# Variants of a minibinder against a lipocalin-like protein

The target was a lipocalin-like domain-containing protein from Bacteroidota.

Target sequence: MNRSLFLFYFLSISCCLVAQSPLGKWKVVSEINEWQGEKFDSHKALISQKPCAANINYVIHSDGTYRLDGSKSGCDEKYIKIQEKLYSESVWTVSGDLITIGHKKAPSVGQKYKFSINGNRMVWKGTEGQGTITYQKI

Starting binder sequence: MELEELLEELGEKIMEKAIKDPVAVQELFEDEEDDEGEAVIIEFIASQTMPGLKKAVEYYKEKGDEEALENIEKAAKKALKKIE

Folding the sequences together gives this model.
Amino acid sequence: MNRSLFLFYFLSISCCLVAQSPLGKWKVVSEINEWQGEKFDSHKALISQKPCAANINYVIHSDGTYRLDGSKSGCDEKYIKIQEKLYSESVWTVSGDLITIGHKKAPSVGQKYKFSINGNRMVWKGTEGQGTITYQKI
Amino acid sequence: MELEELLEELGEKIMEKAIKDPVAVQELFEDEEDDEGEAVIIEFIASQTMPGLKKAVEYYKEKGDEEALENIEKAAKKALKKIE
């Protein structure tokens, strides 16, 4: 009796400690970059000019693709076409706590981030001088 | 112009433009991608990272892949013309 309850409790704690998958639909909340020693939020700069871009979805698919989905963003069609084109050949892989985003024609030189997930927030910290991207799960 | 100097100039102009007009920067690469050089430059534009681009150049130099380096140079020159 008590060992069965203890095992159930232990399994519940273990589930809380399991790293979450990056799979799913995400919105960017911030992208903190650095230029000439100054930090700035390039996502905030973008949405100040193009508010509808806040509603672009970033989709990490189980088939290994990383895509933008702007179909419900409210942005104009030409803009969305360009954004979706920029990521139309993007692929992702995970090794431990590292996620690599690269073009399928040059996957060996992909951008490598240290990622973490807490609830509905995912953070990608650049490992090679890139900035920090914060995502919110949709 | 040496490849490293070309990429430094490209990086500076892209960052200056991206602060003022990020939409124009995103429109630079509507053209089709045909090779690894263009893919590398498009990744740089998408991520806006000079260290990542330098890593890619060093990777191809270490491999002795002169074709990839030439394609990177062509793509960088094309992007520089477009950002003007």

All structures and binding outcomes here were predicted by computation, and none came from an assay.

1. The variant with D to Y at position 21 and V to E at position 23 was a worse predicted binder than the starting design, which remained the reference. Binder D21 had grazed target Q49, while V23 had rested against target K50 and Y79. The variant could not be placed reliably on the target, and neither mutation could be blamed alone.

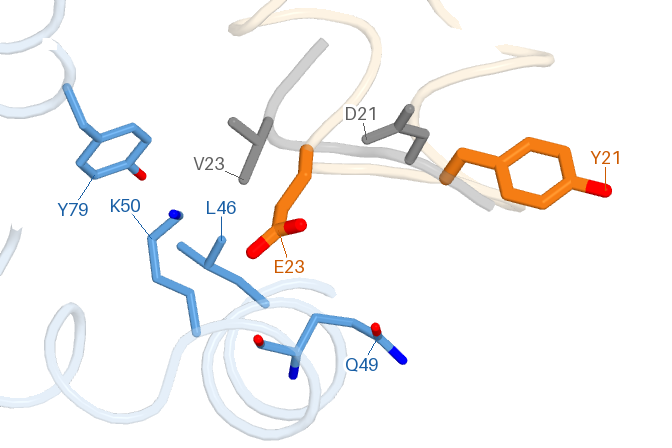
D to Y at position 21 and V to E at position 23, with old side chains gray, new ones orange, and target L46, Q49, K50 and Y79 blue. Only one of the repeated predictions is pictured each time, with dashes for its possible hydrogen bonds; the description keeps to bonds found in a majority of the models.

2. With Q to N at position 26, the binder was predicted to engage the target about as strongly as the reference did. In helix 2, glutamine had hydrogen-bonded to target Y79 and Q83, whereas the shorter asparagine only leaned on Q83. Those bonds seemed dispensable here, but Q26 stayed.

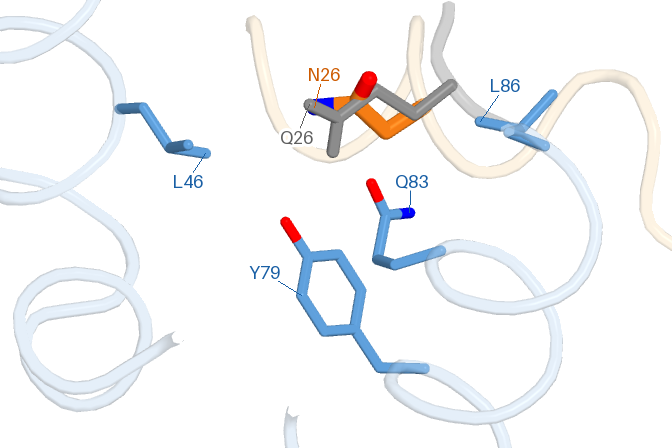
Q to N at position 26, with target L46, Y79, Q83 and L86.

3. E to K at position 33 was a roughly neutral change for predicted binding and was not kept. Neither residue made lasting contact with the target from this loop, which probably explained why the charge reversal mattered little.

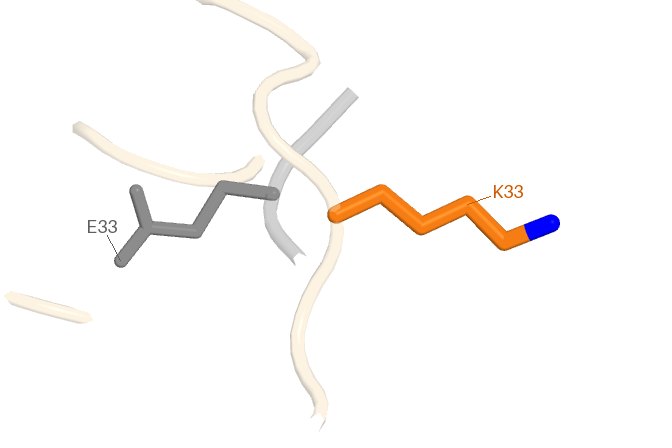
E to K at position 33, with the old binder overlaid on the new pose and no target residue near enough to draw.

4. M to K at position 15 left predicted affinity about the same. The helix 1 methionine had touched target W35 and F40, while lysine reached only W35. Its long carbon chain may have partly replaced methionine's. The reference was unchanged.

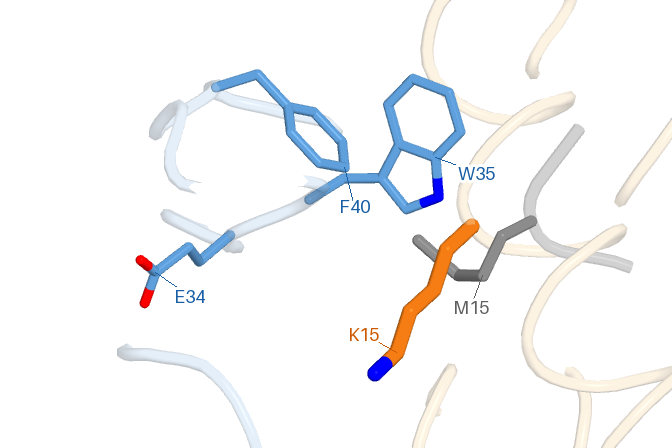
M to K at position 15, beside target E34, W35 and F40.

5. With T to N at position 49, the modelled interaction was strongly favoured. This loop residue kept its contact with target Q130 and added packing and a hydrogen bond to target Q111, plausibly because an amide reaches farther than threonine's hydroxyl. Binder F44 also gained packing against Q111 and binder S47 a hydrogen bond to it, although P51 left target E128. This variant became the reference.

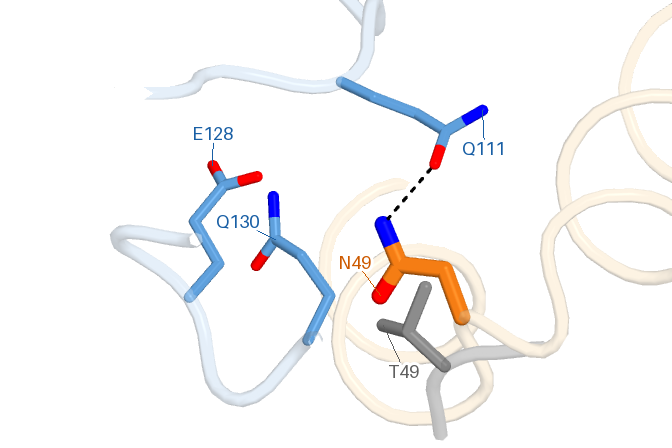
T to N at position 49, with target Q111, E128 and Q130.

6. The effect of D to P at position 21 was a large reduction in predicted binding. In the new reference, this loop aspartate hydrogen-bonded to target Q49. Proline made no stable contact, the pose shifted, and binder P22 and V23 lost packing against target A45, L46 and Q49. Both the missing bond and a stiffer backbone may have contributed.

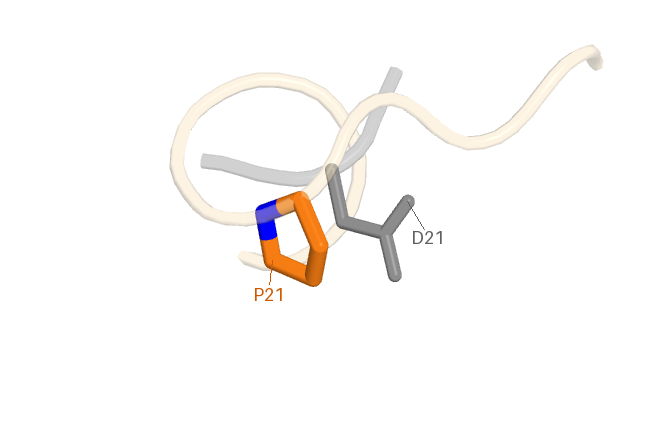
D to P at position 21, with the old binder overlaid on the new pose and no target residue within drawing range.

7. The variant with D to W at position 31 and Y to F at position 59 was a far worse predicted binder than the reference. Loop residue 31 lost a backbone hydrogen bond to target K85. In helix 4, phenylalanine still touched target S108 but lacked tyrosine's hydrogen bond to it and its packing against target V109. Either mutation could have been responsible, and both were dropped.

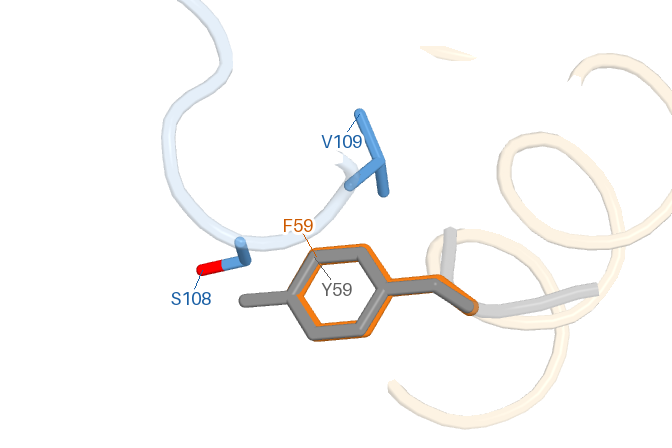
Y to F at position 59, beside target S108 and V109.

8. With K to L at position 55, the binder was predicted to engage the target far less strongly. The helix 4 lysine had formed a salt bridge with target E128, which leucine cannot do. Losing it was a plausible cause, though the variant gave no trustworthy pose to inspect.

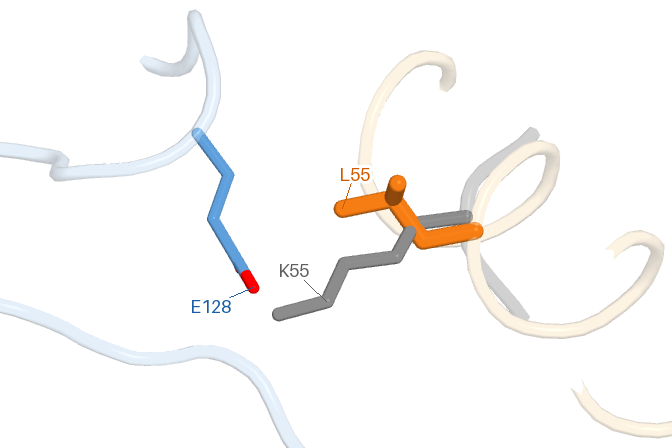
K to L at position 55, overlaid on the earlier design's pose beside target E128.

9. M to R at position 15 was a setback for predicted binding. Arginine kept target W35 but lost F40, as lysine had without penalty in an earlier background, so that loss alone did not explain the result. Elsewhere, binder A46 left target L86 and binder E43 met target Q111.

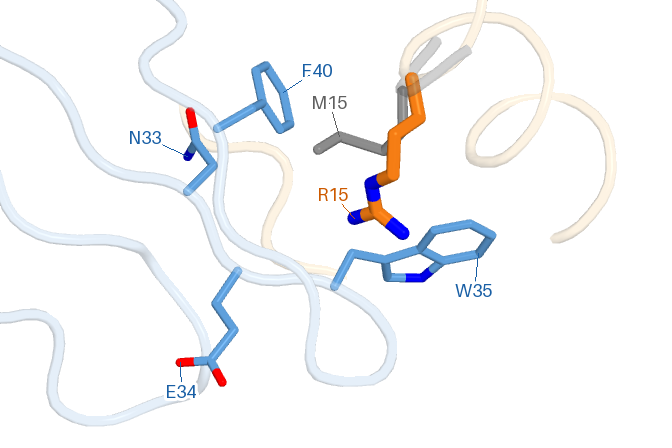
M to R at position 15, with target N33, E34, W35 and F40.

10. E to S at position 30 roughly conserved predicted affinity. The loop serine stayed against target I82 but gave up a salt bridge to target K78. New contacts may have compensated, including a salt bridge from binder E36 to target K105. The mutation was not carried forward.

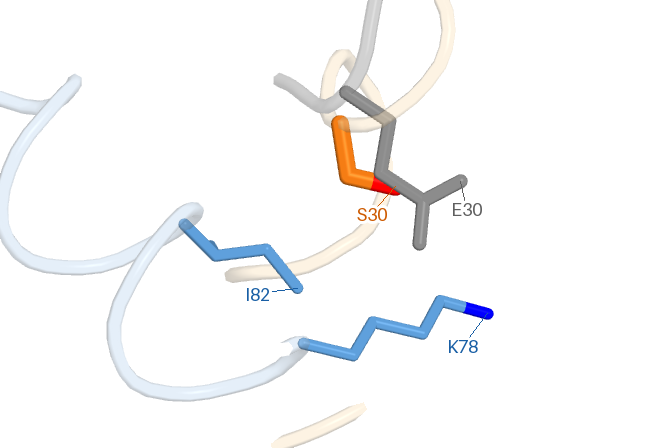
E to S at position 30, near target K78 and I82.

11. With D to L at position 21, the modelled interaction was strongly disfavoured. Leucine only brushed target Q49, binder V23 lost its backbone hydrogen bond and packing there, and P22 left target A45. Like the proline variant, this suggested that aspartate's hydrogen bond helped seat the start of helix 2.

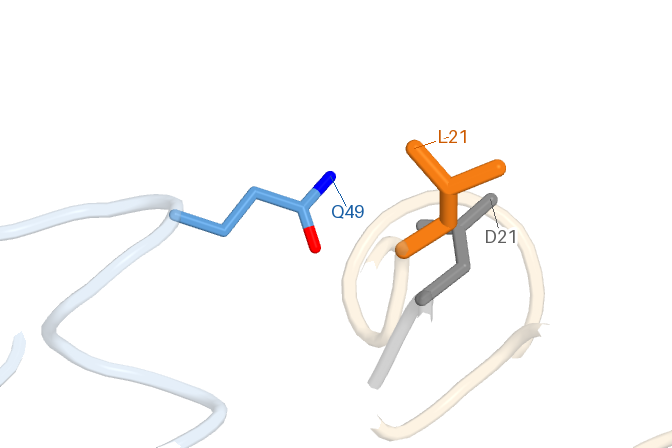
D to L at position 21, beside target Q49.

12. Judged against the reference, A to K at position 56 reduced predicted binding. Both residues touched target V109, but binder Y59 lost its own contact with that valine, and F44 left target Q111. Despite gains elsewhere, the longer side chain may have crowded this face of helix 4.

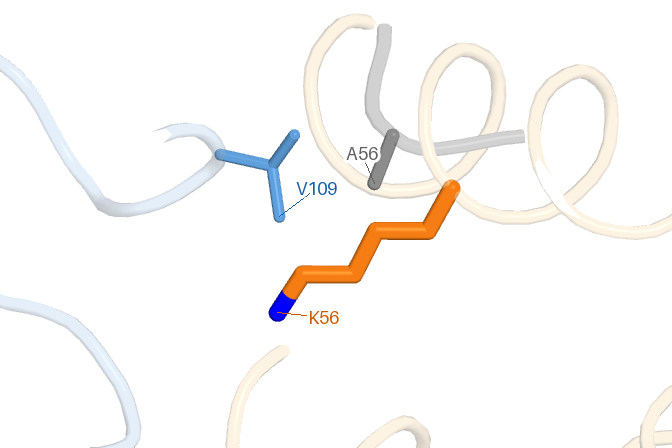
A to K at position 56, next to target V109.

13. The variant with I to L at position 19 and P to A at position 22 was a worse predicted binder. Leucine kept target F40 but lost W35, while alanine gave up proline's contacts with target A45 and L46. The bond from binder D21 to target Q49 also disappeared. Poorer hydrophobic fit was a likely cause, though the mutations' effects could not be separated.

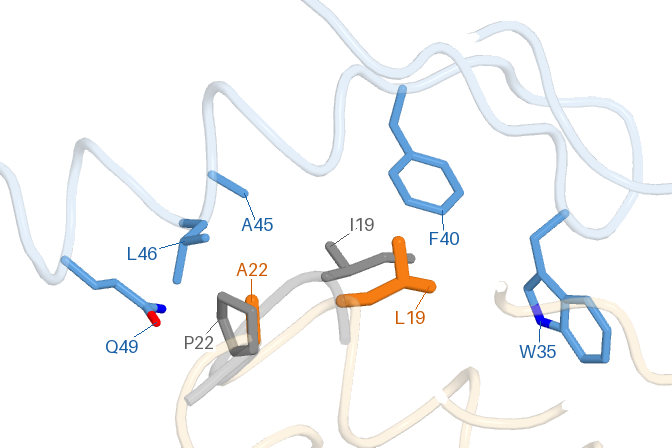
I to L at position 19 and P to A at position 22, with target W35, F40, A45, L46 and Q49.

14. With F to V at position 29 and A to K at position 46, the binder was predicted to engage the target more strongly. Both old residues had touched only target L86. The loop valine added target K85, while the helix 3 lysine added packing against target Y87 and hydrogen bonds to S90 and the L86 backbone. Lysine's nonpolar stem and charged tip seemed to suit this mixed surface, but neither mutation was tested alone. Despite losing some contacts with target Q111, this variant became the reference.

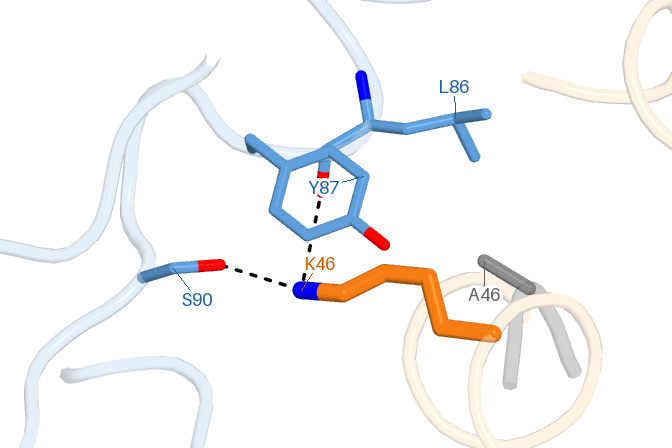
A to K at position 46, with target L86, Y87 and S90.

15. E to K at position 16 was an improvement for predicted binding and gave the next reference. Both side chains lay against target W35 from helix 1, so the contacts did not explain the gain. A positive charge can interact favourably with an aromatic ring, but that remained conjecture.

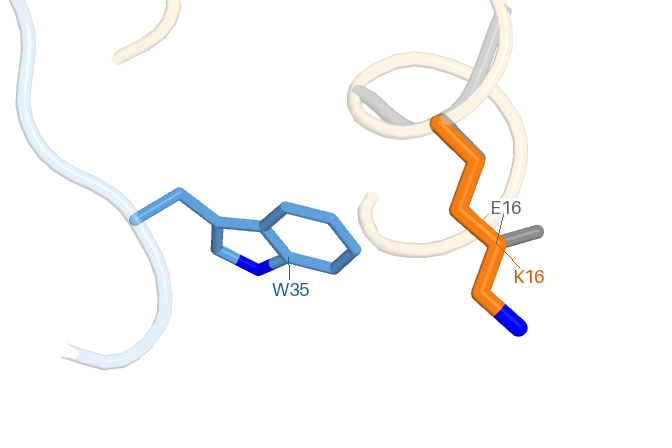
E to K at position 16, beside target W35.

16. E to W at position 12 compromised predicted affinity. This helix 1 position still touched target W35, but binder M15 lost target F40, and binder Q48 lost hydrogen bonds to target N33 and S42. The bulky ring may have disturbed the surrounding fit.

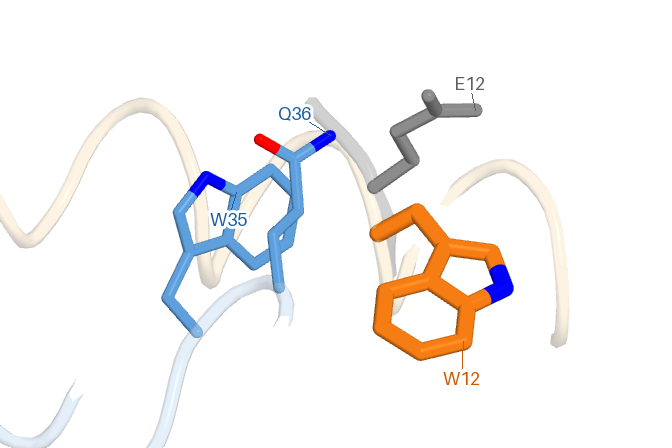
E to W at position 12, near target W35 and Q36.

17. With Y to F at position 60, the modelled interaction was disfavoured. The helix 4 tyrosine had rested on target V109, whereas phenylalanine merely skimmed target A106. The hydroxyl may have helped position the ring, although it had shown no hydrogen bond to the target.

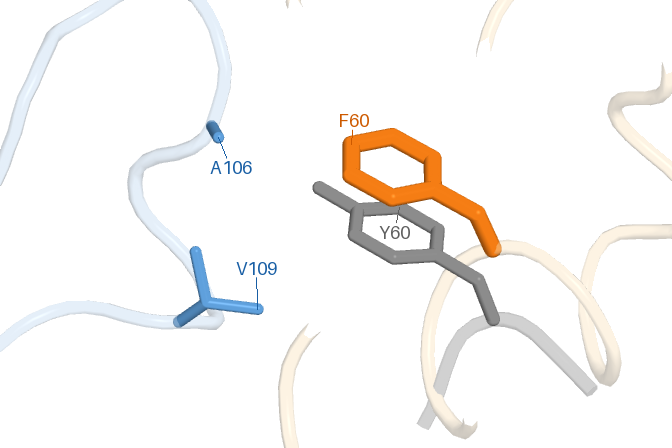
Y to F at position 60, with target A106 and V109.

18. The combined effect of Q to N at position 26 and V to I at position 29 was a reduction in predicted binding. Asparagine still hydrogen-bonded to target Y79 and, through a backbone bond, Q83, but left L86. Isoleucine made only glancing contact with target I82 and L86, and binder E43 and Q48 each lost a hydrogen bond. The earlier neutral result at position 26 hinted at isoleucine as the cause, but the background had since changed.

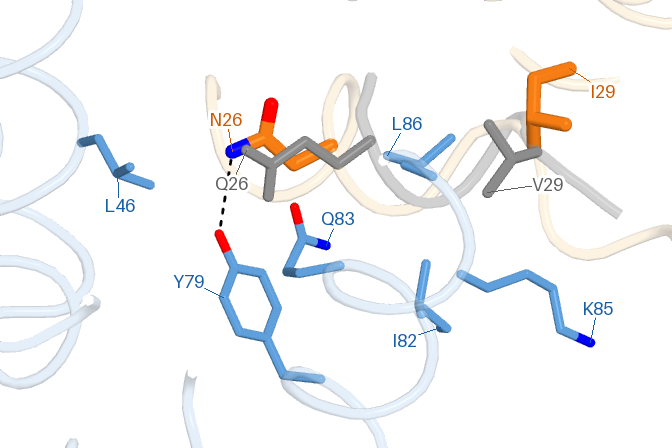
Q to N at position 26 and V to I at position 29, with target Y79, I82, Q83, K85 and L86.

The best design was variant 15, a far better predicted binder than the start, with a confidently modelled interface. It carried E to K at position 16, F to V at position 29, A to K at position 46 and T to N at position 49.

Final binder sequence: MELEELLEELGEKIMKKAIKDPVAVQELVEDEEDDEGEAVIIEFIKSQNMPGLKKAVEYYKEKGDEEALENIEKAAKKALKKIE

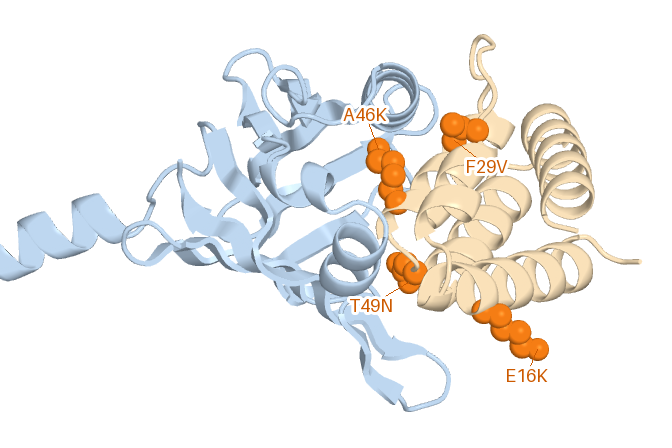
The final complex, with the target pale blue, the binder pale orange and side chains that differ from the start as orange spheres.

Against this target, the predictions favoured well-placed polar groups on the binder: asparagine at 49 for target Q111, aspartate at 21 for target Q49, and lysine at 55, although its salt bridge to target E128 was absent from the final model. They also favoured lysine at 46 together with valine at 29 around target L86.

For packing, the preferred binder residues were M15, K16 and I19 at the target's W35 and F40 patch, P22 against target A45 and L46, and a small A56 with tyrosines at 59 and 60 around target V109. The evidence for I19, P22 and Y59 came only from paired mutations. Binder loop positions 30 and 33 tolerated the changes tried. The predictions argued against nonpolar replacements at 21 or 55, tryptophan at 12, arginine at 15, lysine at 56 and removing the hydroxyl at 60.